# Minibinder variants against non-specific lipid-transfer protein 2

The target is non-specific lipid-transfer protein 2 from *Brassica napus*.

Target sequence: ALSCGTVSGYVAPCIGYLTQNGPLPRGCCTGVTNLNNMARTTPDRQQACRCLVGAANSFPTLNAARAAGLPKACGVNIPYKISKSTNCNSVR

Starting binder: MSLAERKEMTRGMVADLIEEIEYMEREFRGRNPEAARQLRELLRRARRLLREIEAAGARRRAVARFERRFERIGMGALEVARADSLAQ

Here is the predicted structure of the unmutated complex.
Amino acid sequence: ALSCGTVSGYVAPCIGYLTQNGPLPRGCCTGVTNLNNMARTTPDRQQACRCLVGAANSFPTLNAARAAGLPKACGVNIPYKISKSTNCNSVR
Amino acid sequence: MSLAERKEMTRGMVADLIEEIEYMEREFRGRNPEAARQLRELLRRARRLLREIEAAGARRRAVARFERRFERIGMGALEVARADSLAQ
Repeated sequence: ALSCGTVSGYVAPCIGYLTQNGPLPRGCCTGVTNLNNMARTTPDRQQACRCLVGAANSFPTLNAARAAGLPKACGVNIPYKISKSTNCNSVR
Repeated sequence: MSLAERKEMTRGMVADLIEEIEYMEREFRGRNPEAARQLRELLRRARRLLREIEAAGARRRAVARFERRFERIGMGALEVARADSLAQ
């Protein structure tokens, strides 16, 4: 099963972009792409969503616009918005 | 995915993570020295991991261990940044 440790490892390169007003590094988009490809079933996609929402809620300094726009910025089709409030149970 | 493809993906992701940890360490150096120190320790671990990946063949147990170590280092970097975010 997909763990939040795995999810965290893959998106760790995004931290500067999302929380430190840094650039969007290639490693961030690579990690997002790999995570999306690993989340092959509805339960996996829901779990990845829960991990990302949990992470987002743990960062007071999160740039909400950058988080919400991250899939588009990386050219990755993620079927939910990355935000503090996304309803992960509705992810198909 | 073949073992060789998994190993190469992990190598690339570790290399990318090293670049991000270097960036974060520089950003924290002047304003959060403890976070910067923690990131320097993670950086040392990541660089060792990269060297080990580059030296190794694509054996199942080795690749699985590389993947887990990558994940732990990434989790650590995220935790350092989270603690800094909460302190702000």

All structures and binding effects described here are computed, and none has been measured experimentally.

## 1. M9D and Q88I

Introducing M9D and Q88I into the starting binder gives a large predicted loss. Originally, M9 in helix 1 rests against target N34, and the terminal Q88 against target T61. The variant cannot be placed reliably. Burying a charged aspartate may be costly, but the two mutations are not separated.

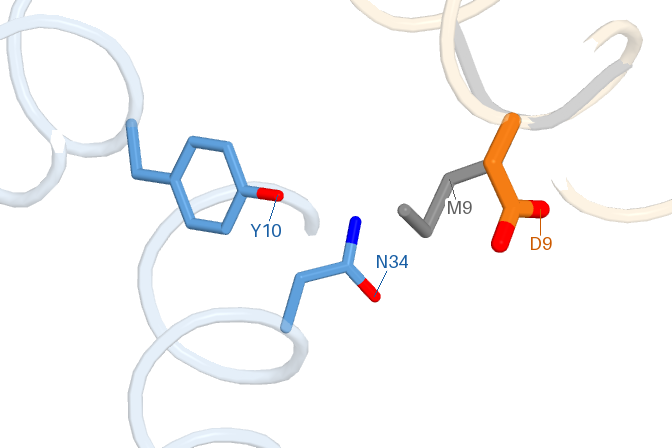
M9D near target Y10 and N34, with the variant overlaid on the earlier pose, the old side chain gray, the new one orange and target residues blue. Dashes in these pictures mark polar contacts in a single prediction; some don't hold up in repeat predictions, and the text doesn't count them.

## 2. R82F

R82F is predicted to be strongly deleterious. In the starting design, this helix 3 arginine lies against target S58 and F59. With phenylalanine the binding arrangement is uncertain, suggesting that a rigid ring substitutes poorly for a flexible, charged chain.

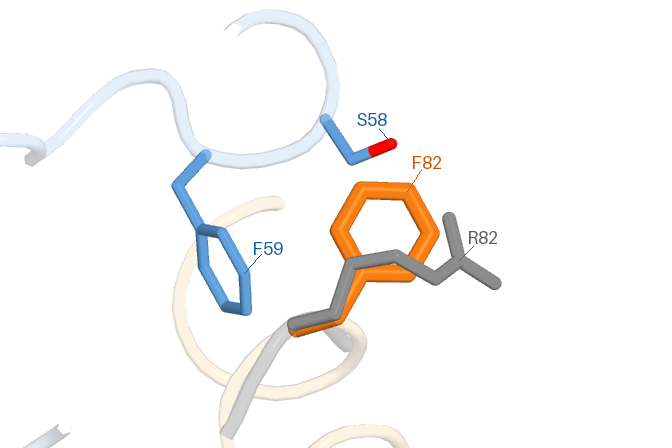
R82F beside target S58 and F59.

## 3. M24Y and A81L

Predicted affinity decreases sharply with M24Y and A81L. Position 24, in helix 1, trades target I15 for G16 and Q20, hydrogen bonding to the G16 backbone while binder E20 loses its own bond there. In helix 3, L81 keeps alanine's contact with target I15 but not F59. The larger side chains may crowd this patch.

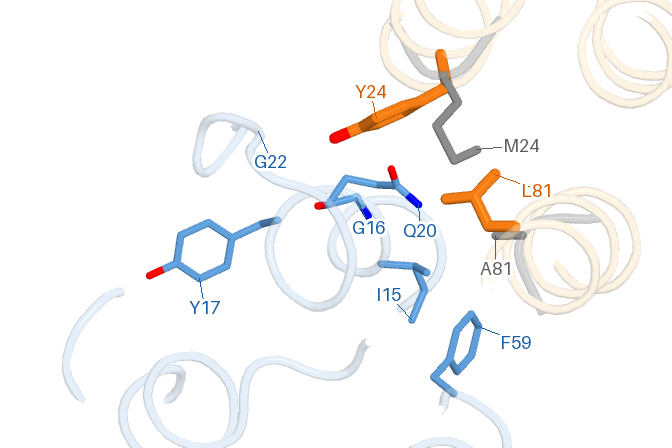
M24Y and A81L with nearby target residues, including I15, G16, Q20 and F59.

## 4. M13A and R82P

With M13A and R82P, predicted binding is greatly reduced. A13 in helix 1 retains target Y10 but loses G31, while P82 retains target F59 but loses S58. Binder S85 also loses target F59 and its bond to the T61 backbone, and binder Q88 leaves T61. Proline plausibly distorts helix 3, although M13A may contribute.

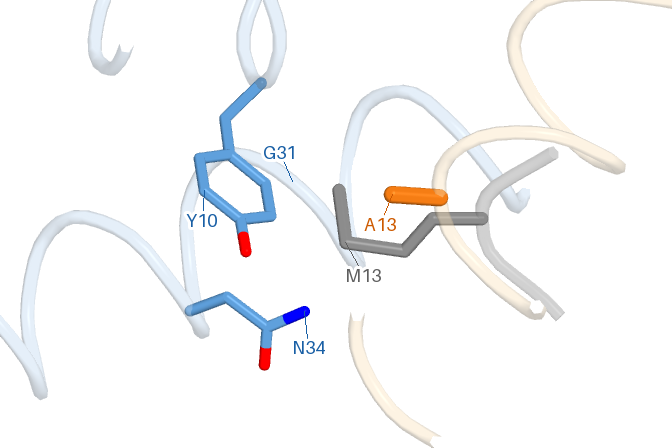
M13A near target Y10, G31 and N34.

## 5. Q88Y

Q88Y produces a predicted loss. The glutamine in the binder's terminal loop contacts target T61, whereas tyrosine finds no stable partner. The bulky ring may fit less easily beside this small polar residue.

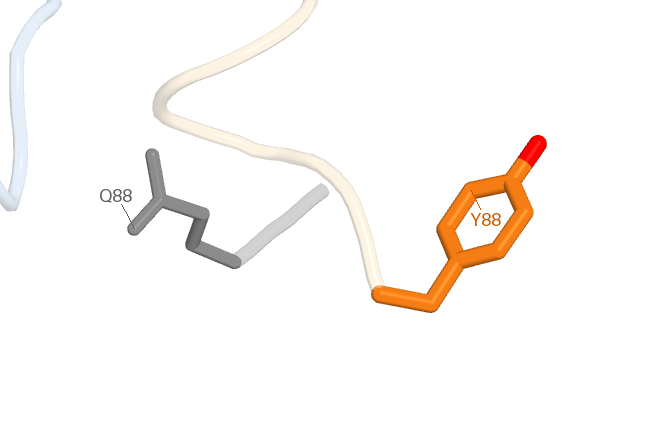
Q88Y, with the old binder overlaid on the new pose and no target residue near enough to draw.

## 6. R31V and R82L

Together, R31V and R82L cause a large predicted loss, leaving the starting design as the running best. Valine cannot reproduce the hydrogen bond from binder loop residue R31 to target Q20, and leucine replaces the arginine beside target S58 and F59. No dependable arrangement emerges, and either mutation could be responsible.

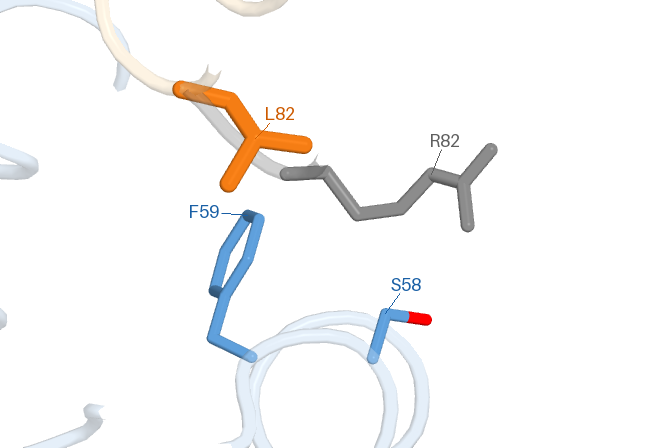
R82L beside target S58 and F59.

## 7. L86V

Predicted binding is improved by L86V, and this variant becomes the running best. Both leucine and the shorter valine, near the end of helix 3, make nonpolar contact with target P60. The contacts do not explain the difference.

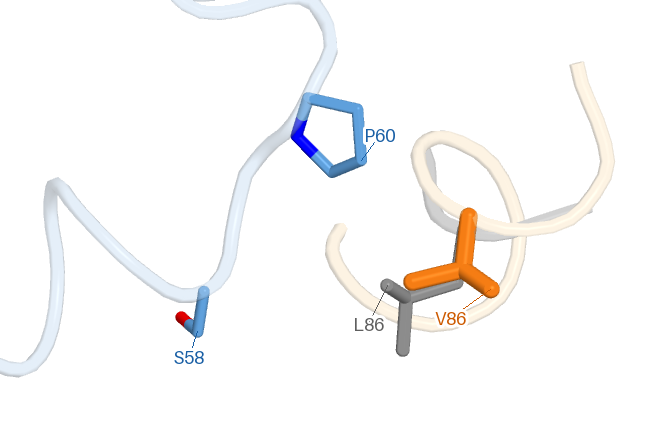
L86V near target S58 and P60.

## 8. A77V and V86L

Predicted affinity increases with A77V and V86L, and both are carried forward. Like alanine, V77 in helix 3 only grazes target I15, and the restored L86 still meets target P60. Elsewhere, binder L17 gains target P13 and binder M24 gains target Q20, while binder L78 loses target F59. Only A77V now differs from the start, so it accounts for the predicted gain over that design, perhaps by subtly reseating the helices.

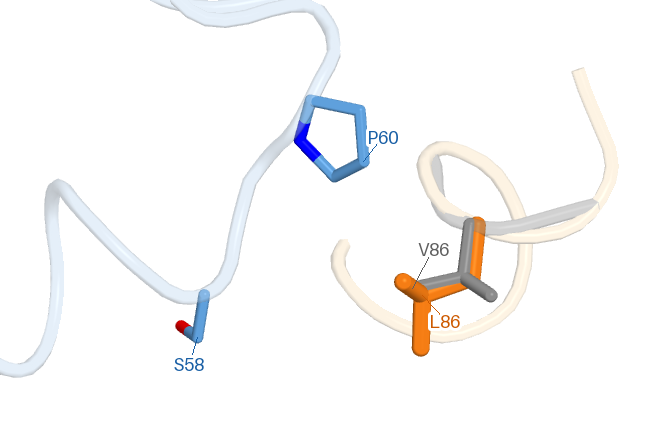
V86L near target S58 and P60.

## 9. M24T

M24T is predicted to be deleterious. Methionine reaches target I15 and Q20, whereas threonine merely brushes I15. A shorter, more polar side chain is probably a poorer partner for that hydrophobic isoleucine.

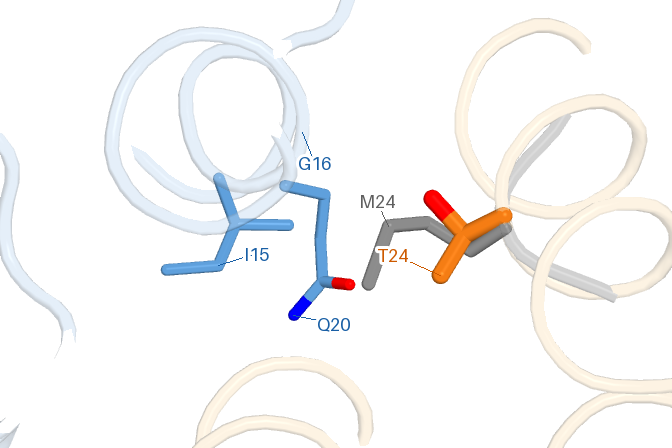
M24T with target I15, G16 and Q20.

## 10. M24S and E71L

A large predicted loss follows M24S and E71L. S24 leaves target I15 and hydrogen bonds to Q20, which loses its bond to binder R31. In helix 3, L71 touches target T6, G9 and Y10 but lacks glutamate's G5 contact and hydrogen bond to T6. Binder F70 also loses target G9. The new contacts apparently fail to compensate, though neither mutation is isolated.

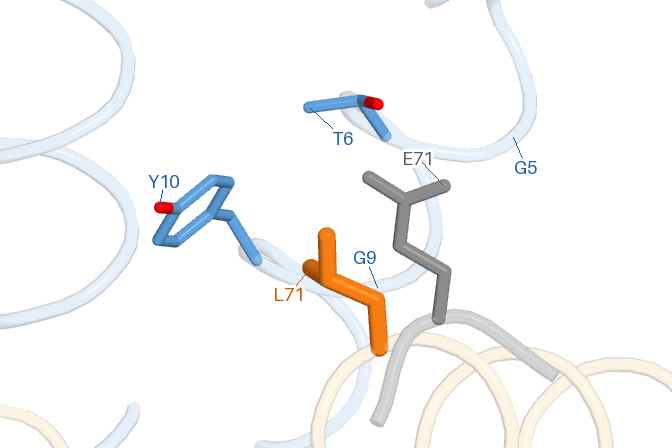
E71L among target G5, T6, G9 and Y10.

## 11. R82F

Applied to the running best carrying V77, R82F greatly reduces predicted binding. Phenylalanine keeps the contacts with target S58 and F59, but binder S85 loses F59. Touching the same residues appears insufficient, and arginine's charge or flexibility may matter.

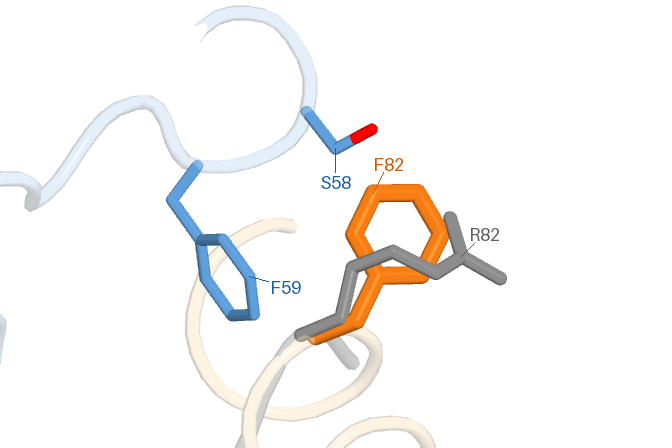
R82F with target S58 and F59.

## 12. L17V and L86N

Predicted binding is essentially unchanged by L17V and L86N, which are not retained. V17 in helix 1 keeps target P13 but loses A12, while N86 keeps target P60 and adds a hydrogen bond to the S58 backbone. Binder M13 gains target P13 and G31, whereas binder M24 and L78 lose target Q20 and I15, respectively. These changes may offset one another.

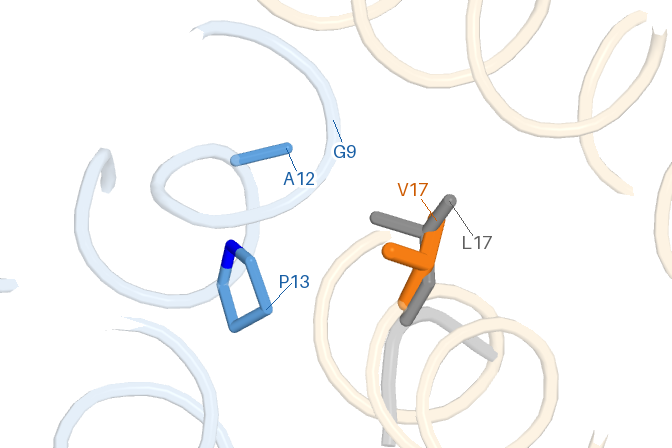
L17V near target G9, A12 and P13.

## 13. M24I

M24I is predicted to be neutral, so methionine stays. Isoleucine gives up target Q20 and only skims I15 and G16. Threonine also makes little contact yet fares worse, suggesting that nonpolar character matters more here than reaching Q20.

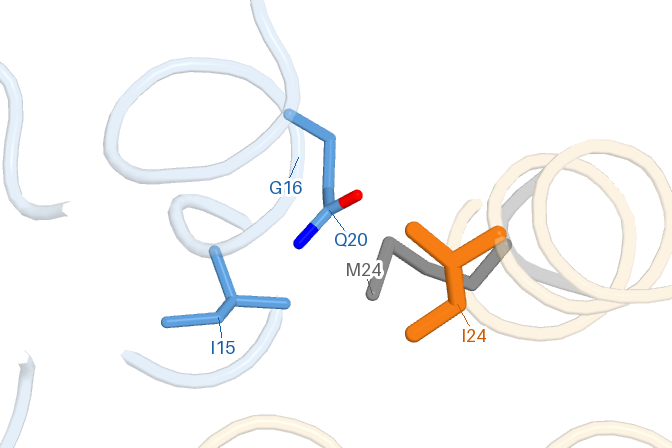
M24I with target I15, G16 and Q20.

## 14. E34R and A81V

E34R and A81V bring no appreciable predicted change and are not carried forward. Position 34, in helix 2, makes no sustained target contact with either charge. V81 adds target I15 to alanine's contact with F59, and binder L78 regains F59. There appears to be room for valine, although the extra contacts yield no net benefit in this pair.

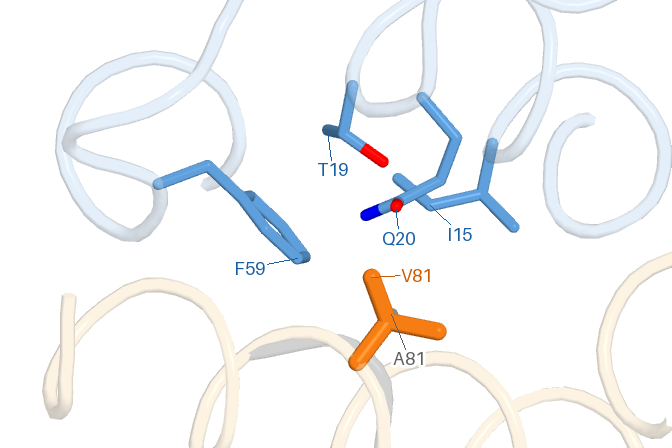
A81V among target I15, T19, Q20 and F59.

## 15. M13G and M24L

M13G and M24L give a predicted gain, and both enter the running best. G13 retains only a trace of methionine's contact with target Y10, while L24 holds target I15 but releases Q20. Binder M9 gains target M38, binder V77 gains target A12, and binder Y23 loses target G22. Leucine may suit I15, and glycine may permit a closer approach, but neither can be credited alone.

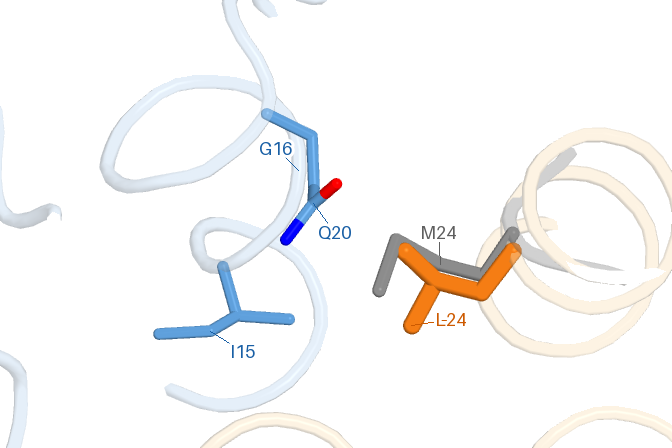
M24L with target I15, G16 and Q20.

## 16. S85A and L86Q

With S85A and L86Q, predicted affinity stays about the same, and the running best stands. A85 in helix 3 still touches target T61 but loses serine's hydrogen bonds to it and the F59 contact. Q86 keeps target P60 and bonds to the S58 backbone, possibly compensating. Binder D84 loses its hydrogen bond to target Q20, and binder Q88 leaves target T61.

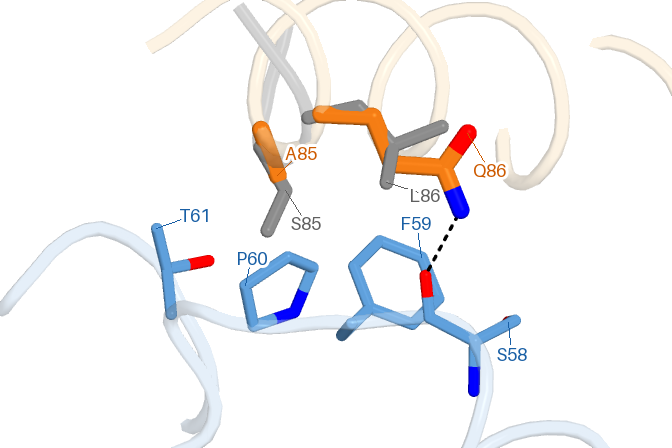
S85A and L86Q along target S58, F59, P60 and T61.

## Final design and predicted preferences

The overall best is variant 15, which carries M13G, M24L and A77V. It shows a large predicted gain over the start and a confidently modelled interface.

Final binder: MSLAERKEMTRGGVADLIEEIEYLEREFRGRNPEAARQLRELLRRARRLLREIEAAGARRRAVARFERRFERIGMGVLEVARADSLAQ

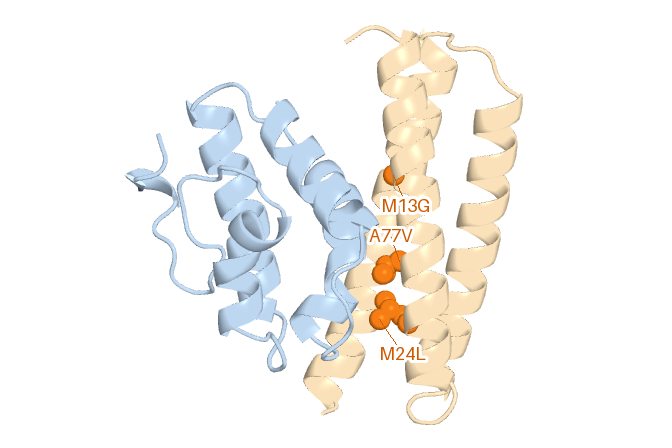
The final complex, with the target pale blue, the binder pale orange and side chains differing from the start as orange spheres.

The predictions favor nonpolar side chains from binder helices 1 and 3 over target A12, P13, I15 and F59, supplied by L17, L24, V77, L78 and A81. Position 24 suits leucine, methionine or isoleucine, position 77 favors valine over alanine, and position 81 accommodates alanine or valine. Binder M9 and F70 extend this surface to target Y10, while position 13 can be glycine, at least alongside L24.

Around this core, the favored design hydrogen bonds through binder E20 to the target G16 backbone, binder R31 and D84 to target Q20, binder E71 to target T6, and binder S85 to target T61. The D84 and S85 bonds appear dispensable when Q86 is present. Position 86 tolerates varied side chains against target P60, whereas every variant replacing binder R82, beside target S58 and F59, shows a large predicted loss.

The predictions therefore favor keeping R82 and avoiding threonine at 24 and tyrosine at 88. Less certainly, because the evidence comes from paired mutations, they also disfavor aspartate at 9, serine or tyrosine at 24, leucine at 81, and nonpolar replacements for R31 or E71.